# Side-chain swaps in a minibinder for NAD(P)H-dependent oxidoreductase subunit E

The target is bacterial NAD(P)H-dependent oxidoreductase subunit E.

Target sequence: MPEEFTDKRKQAFEAEFKKMLRHYPNKQAAVLPSLRLFEKHFRYNDEDSCEYIAGLLGLSPAKIYGVLSFYTHYNSKHHGKYRIMVCMTLPCALMGAKSIVEYLKEKLEIDVGERTEDGKFSLEKVECLAACNKAPMMQINDHYYYHLTPEKIDQILEKLE

Starting binder sequence: GPEEVERRAERLIEEISRELARPVSPRERHQLEYLREQARELLERLRELMRNGGSPEEIRHIRERLVAAEVDLENGWYIAAIWNINN

The predicted pose of the binder on its target:
């Protein structure tokens, strides 16, 4: 839980949260908006904040975690300068996304979910609903890269400064 | 009614198309194009339900997905809209 999550600031958040909920047809639809609103007020989400939000929505924490894993790259302040997100949906996995992840782990000397020591790169697995006919694919910040091979990955990373 | 839900889907698709006509980043373009594709698929599912006498519960669920995606789109929350249009 962020240090800024005090009783007074919690009340301000909950007031805005209630206003936001009126626009949504059900509590499940409001999960991502709620996480974004919490981040706006308190800078980041963690395990405790997700459980708090689950309580407010009347949903299980597992539901919040599943939705959060989908909504990955804009809500973390612990990412590297270049946030590498590898698509792991079933069609992407069948096209070799696992081998791409393993290559990146070895090349960057980090595990999934980690940041390089110089802060330049971070590596994540994401579930993407985009067209997987271009797999294996990854996103780095705002750019998408398709039909990946180790050689293409090397060329892409070499250009990033 | 079902006709109101159909109009919502059509308006959502038009709204997504208007967003795509603006200068948007490559990532935003990809997200909006995918969202539009999913909205069109949902509209076709709705029309099939209307022709075949689909359950009011299914049509109500489609309406809720469209309403949520409309709210997300109005706020520029394209990833949230994709999630809600598909769930």
């Amino acid at each position: 839980m962020p240090e800024e999550f005090t009783d007074k600031r919690k009340q301000a958040f909950e007031a805005e949260f209630k206003k936001m909920l009126r626009h949504y047809p059900n509590k499940q639809a409001a999960v991502l908006p709620s996480l974004r609103l919490f981040e706006k007020h308190f800078r980041y989400n963690d395990e405790d904040s997700c459980e708090y939000i689950a309580g407010l929505l009347g949903l299980s924490p597992a539901k919040i975690y599943g939705v959060l894993s989908f909504y990955t790259h804009y809500n973390s302040k612990h990412h590297g300068k270049y946030r590498i997100m590898v698509c792991m949906t079933l069609p992407c996995a069948l096209m070799g996304a696992k081998s791409i992840v393993e290559y990146l782990k070895e090349k960057l000397e980090i595990d999934v979910g980690e940041r390089t020591e110089d802060g330049k790169f971070s590596l994540e697995k994401v579930e993407c609903l985009a067209a997987c006919n271009k797999a294996p694919m990854m996103q780095i910040n705002d750019h998408y890269y398709y039909h990946l091979t180790p050689e293409k990955i090397d060329q892409i990373l070499e250009k990033l400064e | 009614g079902p006709e109101e839900v159909e109009r919502r889907a059509e308006r959502l698709i038009e709204e997504i198309s208007r967003e795509l006509a603006r200068p948007v980043s490559p990532r935003e373009r990809h997200q909006l194009e995918y969202l539009r594709e999913q909205a069109r698929e949902l509209l076709e599912r709705l029309r099939e339900l209307m022709r075949n006498g689909g359950s009011p519960e299914e049509i109500r669920h489609i309406r809720e997905r469209l309403v949520a995606a409309e709210v997300d789109l109005e706020n520029g929350w394209y990833i949230a809209a994709i999630w809600n249009i598909n769930n």

All structures and binding outcomes here are computer predictions, not measurements.

1. The model says that phenylalanine in place of the binder's Glu64 weakens the interface. In the starting design, the first parent, this helix 3 glutamate rests against target Pro25 and hydrogen-bonds to target Asn26. The variant has no reliable predicted pose, so its contacts are unknown, but a large aromatic ring may fit poorly beside this target loop.

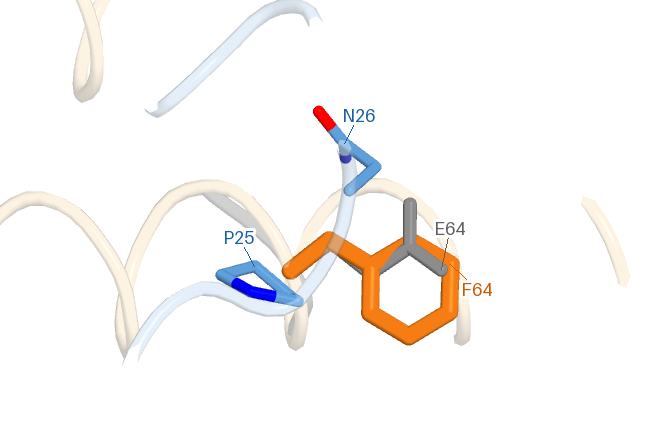
Phenylalanine (orange) in place of Glu64 (gray), overlaid on the parent's pose, with target Pro25 and Asn26 in blue. Here and below, any dashes link polar atoms that lie close in one sampled model; the text follows the consensus of the predictions, so the two can differ.

2. With alanine in place of Glu64 and lysine in place of Asn84, the binder is predicted to bind far less avidly. The parent's Asn84, in helix 4, touches target Ala29 and hydrogen-bonds to its backbone, a job that a long, charged lysine may do badly. The variant cannot be placed with confidence, and this comparison alone cannot divide the loss between the swaps.

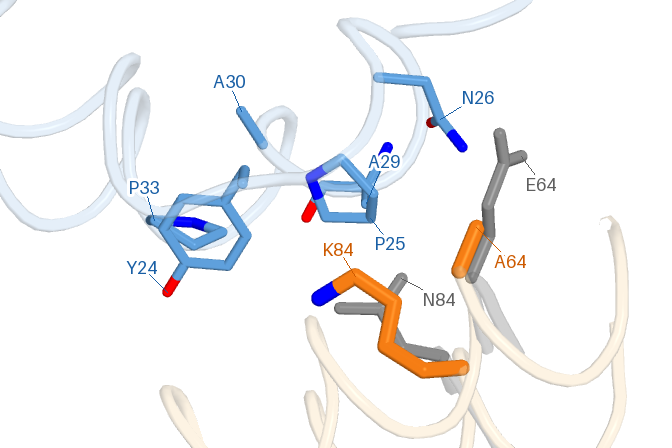
Alanine in place of Glu64 and lysine in place of Asn84, overlaid on the parent's pose near target Pro25, Asn26 and Ala29.

3. The prediction for isoleucine in place of Trp83 is a large loss in affinity. In the parent, this helix 4 tryptophan lies against a hydrophobic patch formed by target Leu32, Val67 and Phe70. The variant finds no convincing pose. Isoleucine is also hydrophobic, so what is missing is probably the breadth and reach of the indole ring.

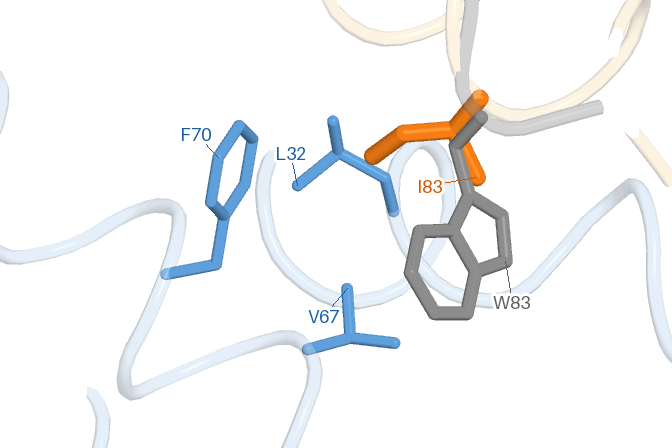
Isoleucine in place of Trp83, with target Leu32, Val67 and Phe70.

4. According to the model, tryptophan in place of Arg27 strengthens the interface. The arginine, in helix 2, only grazes target Tyr74 and Asp142, whereas the tryptophan settles against target Tyr74 and His78. A broad, rigid ring plausibly suits these aromatic neighbors better than a flexible, charged chain. This variant becomes the parent.

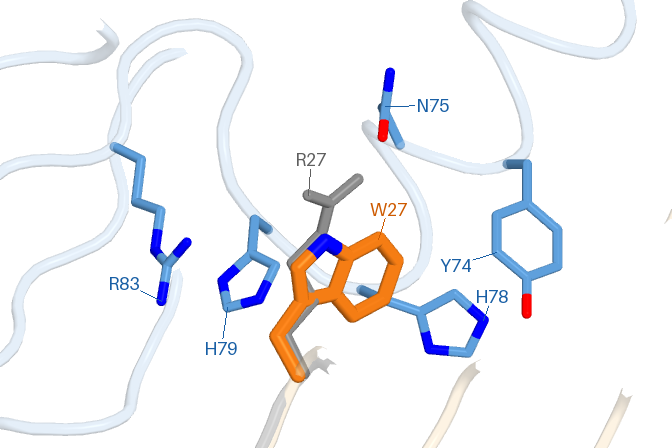
Tryptophan in place of Arg27, with the earlier binder overlaid on the new pose near target Tyr74 and His78.

5. With leucine in place of the new Trp27, the binder is expected to bind less avidly. The packing against target Tyr74 and His78 disappears, and leucine makes no lasting contact of its own. Hydrophobic character alone seems insufficient where a side chain must reach across to those rings. Trp27 stays.

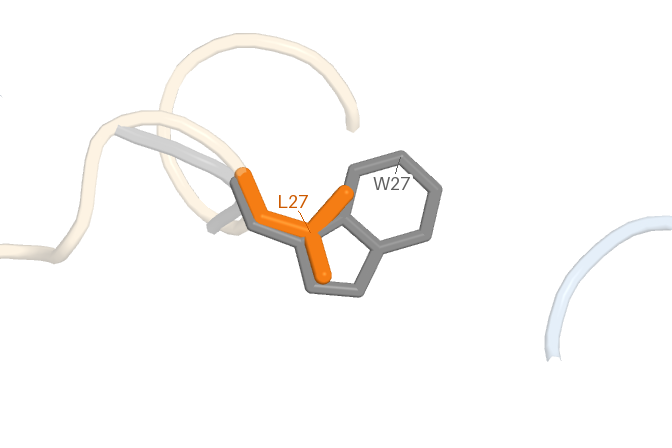
Leucine in place of Trp27, with the parent overlaid on the new pose and no target residue near enough to draw.

6. For valine in place of Ala68 together with valine in place of Ile82, the forecast is a steep drop in affinity. In the parent, Ala68 of helix 3 meets target Pro25, and Ile82 of helix 4 meets target Tyr74. No trustworthy pose emerges for the variant. Branching may crowd the first site, or shortening may loosen the second, but the effects cannot be separated.

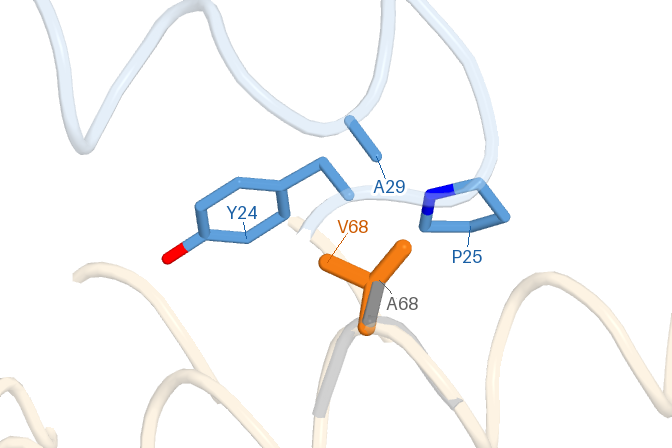
Valine in place of Ala68, overlaid on the parent's pose near target Tyr24, Pro25 and Ala29.

7. The model finds that glycine in place of Glu64 weakens the interface. The hydrogen bond to target Asn26 is lost, and the packing against target Pro25 dwindles to a faint touch. Glycine offers no side-chain carbon to set against the proline and also tends to destabilize helices, either of which could account for the result.

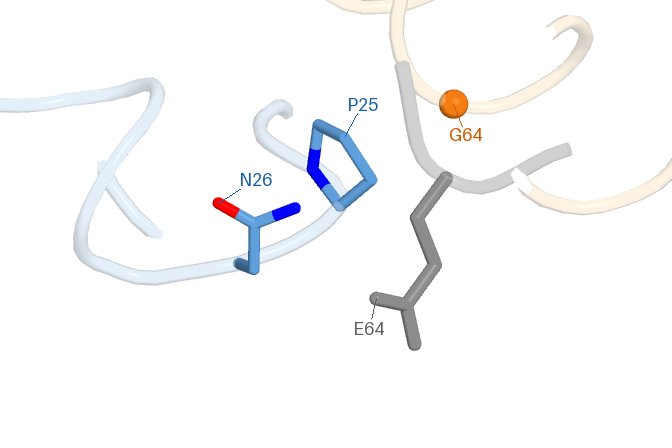
Glycine in place of Glu64, with target Pro25 and Asn26.

8. With glutamine in place of Asn84, the modelled binder holds the target less tightly. Like asparagine, glutamine touches target Ala29 and hydrogen-bonds to its backbone, so the contacts do not explain the loss. One possibility is that the longer chain gives up more freedom to put its amide in the same place.

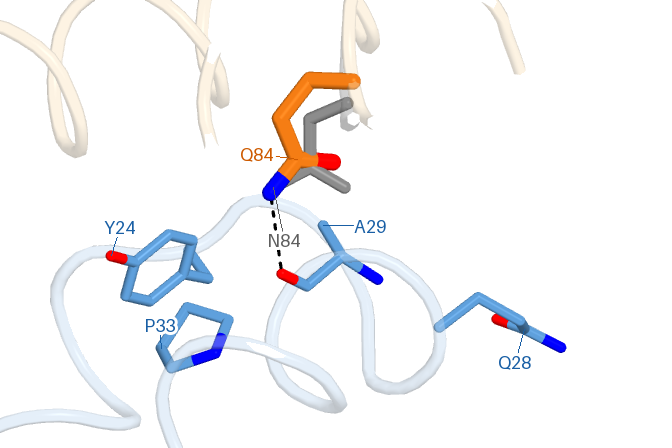
Glutamine in place of Asn84, with target Tyr24, Gln28, Ala29 and Pro33.

9. The computed verdict on phenylalanine in place of His30 is a large loss in affinity. In the current parent, this helix 2 histidine both leans on and hydrogen-bonds to target His78. Phenylalanine keeps an aromatic ring but lacks the nitrogens needed for that bond. Polarity may therefore matter here, although the variant yields no dependable pose in which to check.

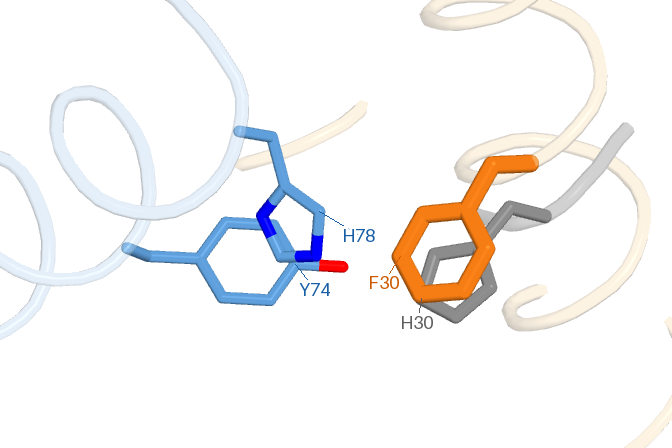
Phenylalanine in place of His30, with target Tyr74 and His78.

10. The model says that phenylalanine in place of Trp27, combined with methionine in place of Ala80, greatly weakens the interface. The parent's Trp27 lies against target Tyr74 and His78, while its Ala80, in helix 4, touches target Leu32. The variant's placement is uncertain. The smaller ring may cover too little, or the methionine may need too much room, and neither swap can be singled out.

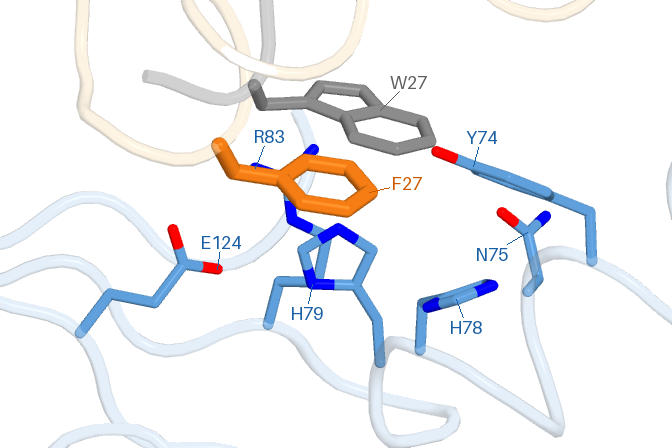
Phenylalanine in place of Trp27, with target Tyr74, Asn75 and His78.

11. With alanine in place of Glu64 as the only swap, the binder is predicted to bind much as before. Alanine still rests on target Pro25, though the hydrogen bond to target Asn26 is gone and binder Val67 loses touch with the proline. That bond thus appears dispensable. The result also points toward Lys84 as the main problem in variant 2, although that variant had a different parent. With no gain to carry forward, Glu64 stays.

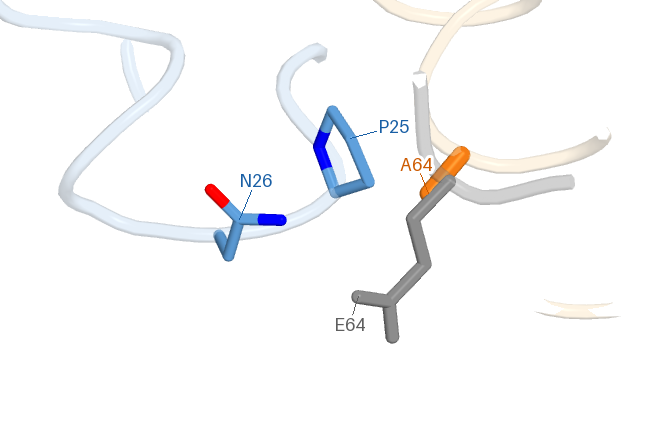
Alanine in place of Glu64, with target Pro25 and Asn26.

12. The prediction for leucine in place of Ile79 is a loss in affinity. From helix 4, either side chain nestles among target Phe70, Tyr71 and Tyr74, so the contacts leave the difference unexplained. Because the residues are isomers, the inference is that this aromatic cluster is sensitive to where the chain branches.

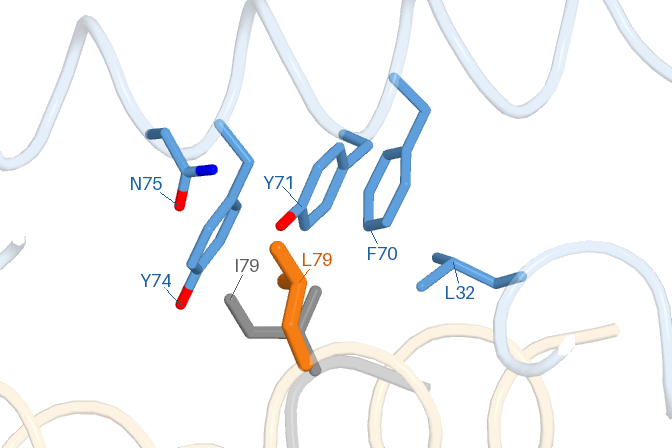
Leucine in place of Ile79, with target Phe70, Tyr71 and Tyr74.

13. In the model, aspartate in place of Ala80 strengthens the interface. Aspartate keeps alanine's contact with target Leu32 and also reaches target Arg36, forming a salt bridge. Elsewhere, binder Tyr34 comes to rest against target Tyr74. A short acidic side chain seems well suited to this spot, where a hydrophobic patch borders a positive charge. The variant, carrying Trp27 and Asp80, becomes the parent.

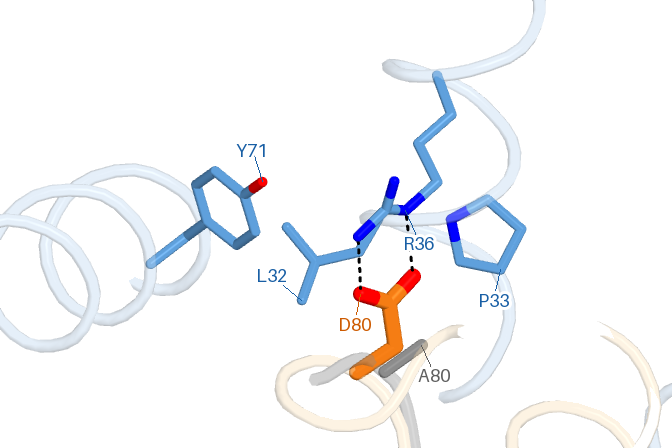
Aspartate in place of Ala80, with target Leu32, Pro33, Arg36 and Tyr71.

14. With tryptophan in place of both Tyr34 and Asp80, the binder is expected to bind far less avidly. In the parent, Tyr34 of helix 2 meets target Tyr74, and Asp80 meets target Leu32 and Arg36. The model cannot settle on a pose for the variant. Tryptophan cannot supply the salt bridge, and its bulk could intrude at either site, so the blame remains unassigned.

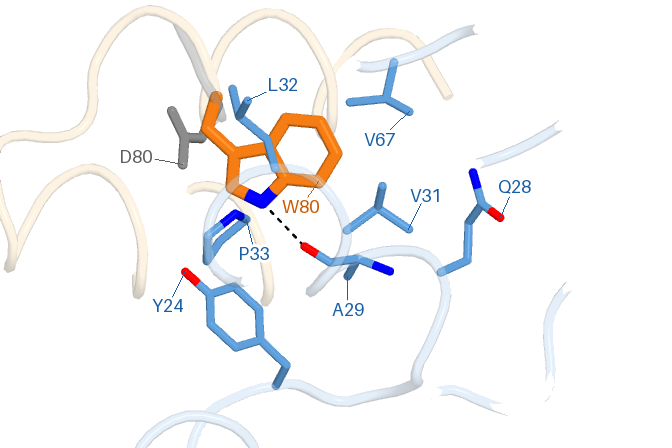
Tryptophan in place of Asp80, with target Ala29, Leu32, Pro33 and Val67.

15. For asparagine in place of Gln31 together with threonine in place of Trp77, the forecast is a gain in affinity. Gln31, in helix 2, only brushes target Tyr74, whereas asparagine sits against it and forms a hydrogen bond. In the binder's loop, threonine keeps tryptophan's contact with target Arg36 but gives up target Pro33. Binder Ile79 also regains a contact with target Phe70 seen in earlier parents. The new hydrogen bond is a plausible cause, but neither swap is tested alone. Both are carried forward.

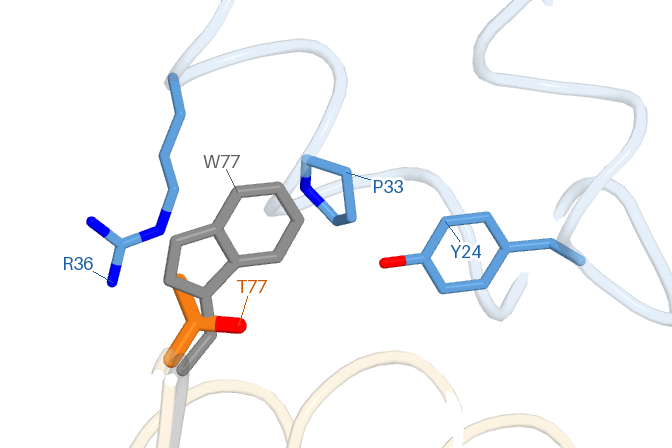
Threonine in place of Trp77, with target Tyr24, Pro33 and Arg36.

Variant 15 is the best design overall. It differs from the start by Trp27, Asn31, Thr77 and Asp80, and it is predicted to bind far better, through a confidently modelled interface.

Final binder sequence: GPEEVERRAERLIEEISRELARPVSPWERHNLEYLREQARELLERLRELMRNGGSPEEIRHIRERLVAAEVDLENGTYIDAIWNINN

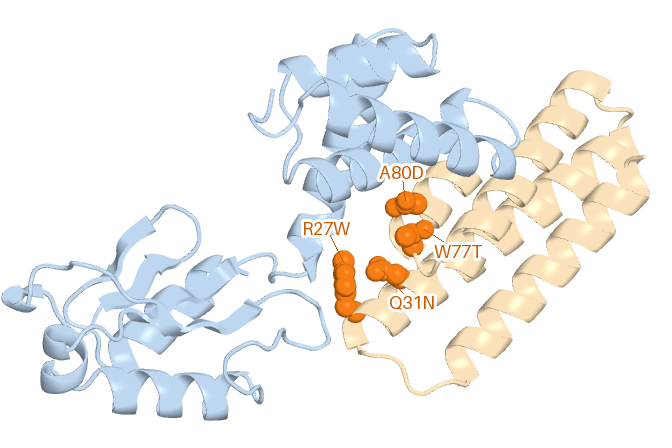
The final complex, with the target in pale blue, the binder in pale orange and the side chains that differ from the start as orange spheres.

Against this target, the predictions favor a closely fitted hydrophobic face on binder helix 4. It needs a broad ring, Trp83, over target Leu32, Val67 and Phe70, and a beta-branched Ile79 among target Phe70, Tyr71 and Tyr74. Short polar side chains complete that face, with binder Asp80 pairing with target Arg36 and binder Asn84 bonding to the backbone of target Ala29.

On helix 2, they favor a large aromatic residue at position 27 against target Tyr74 and His78, with binder Asn31 and Tyr34 also gathered around that tyrosine. Helix 3 covers target His23 to Asn26 using Glu64, Val67, Ala68, Val71 and Asp72, and alanine serves about as well as glutamate at position 64. Binder position 77 needs no large ring, at least alongside Asn31.

The predictions argue against glycine or phenylalanine at binder position 64, smaller aliphatic replacements for Trp27 or Trp83, and phenylalanine at position 30. Methionine or tryptophan at position 80 and valine at positions 68 and 82 are suspect, though they appear only in paired swaps. Even conservative changes call for care, since leucine at position 79 and glutamine at position 84 keep their contacts yet lower the predicted affinity.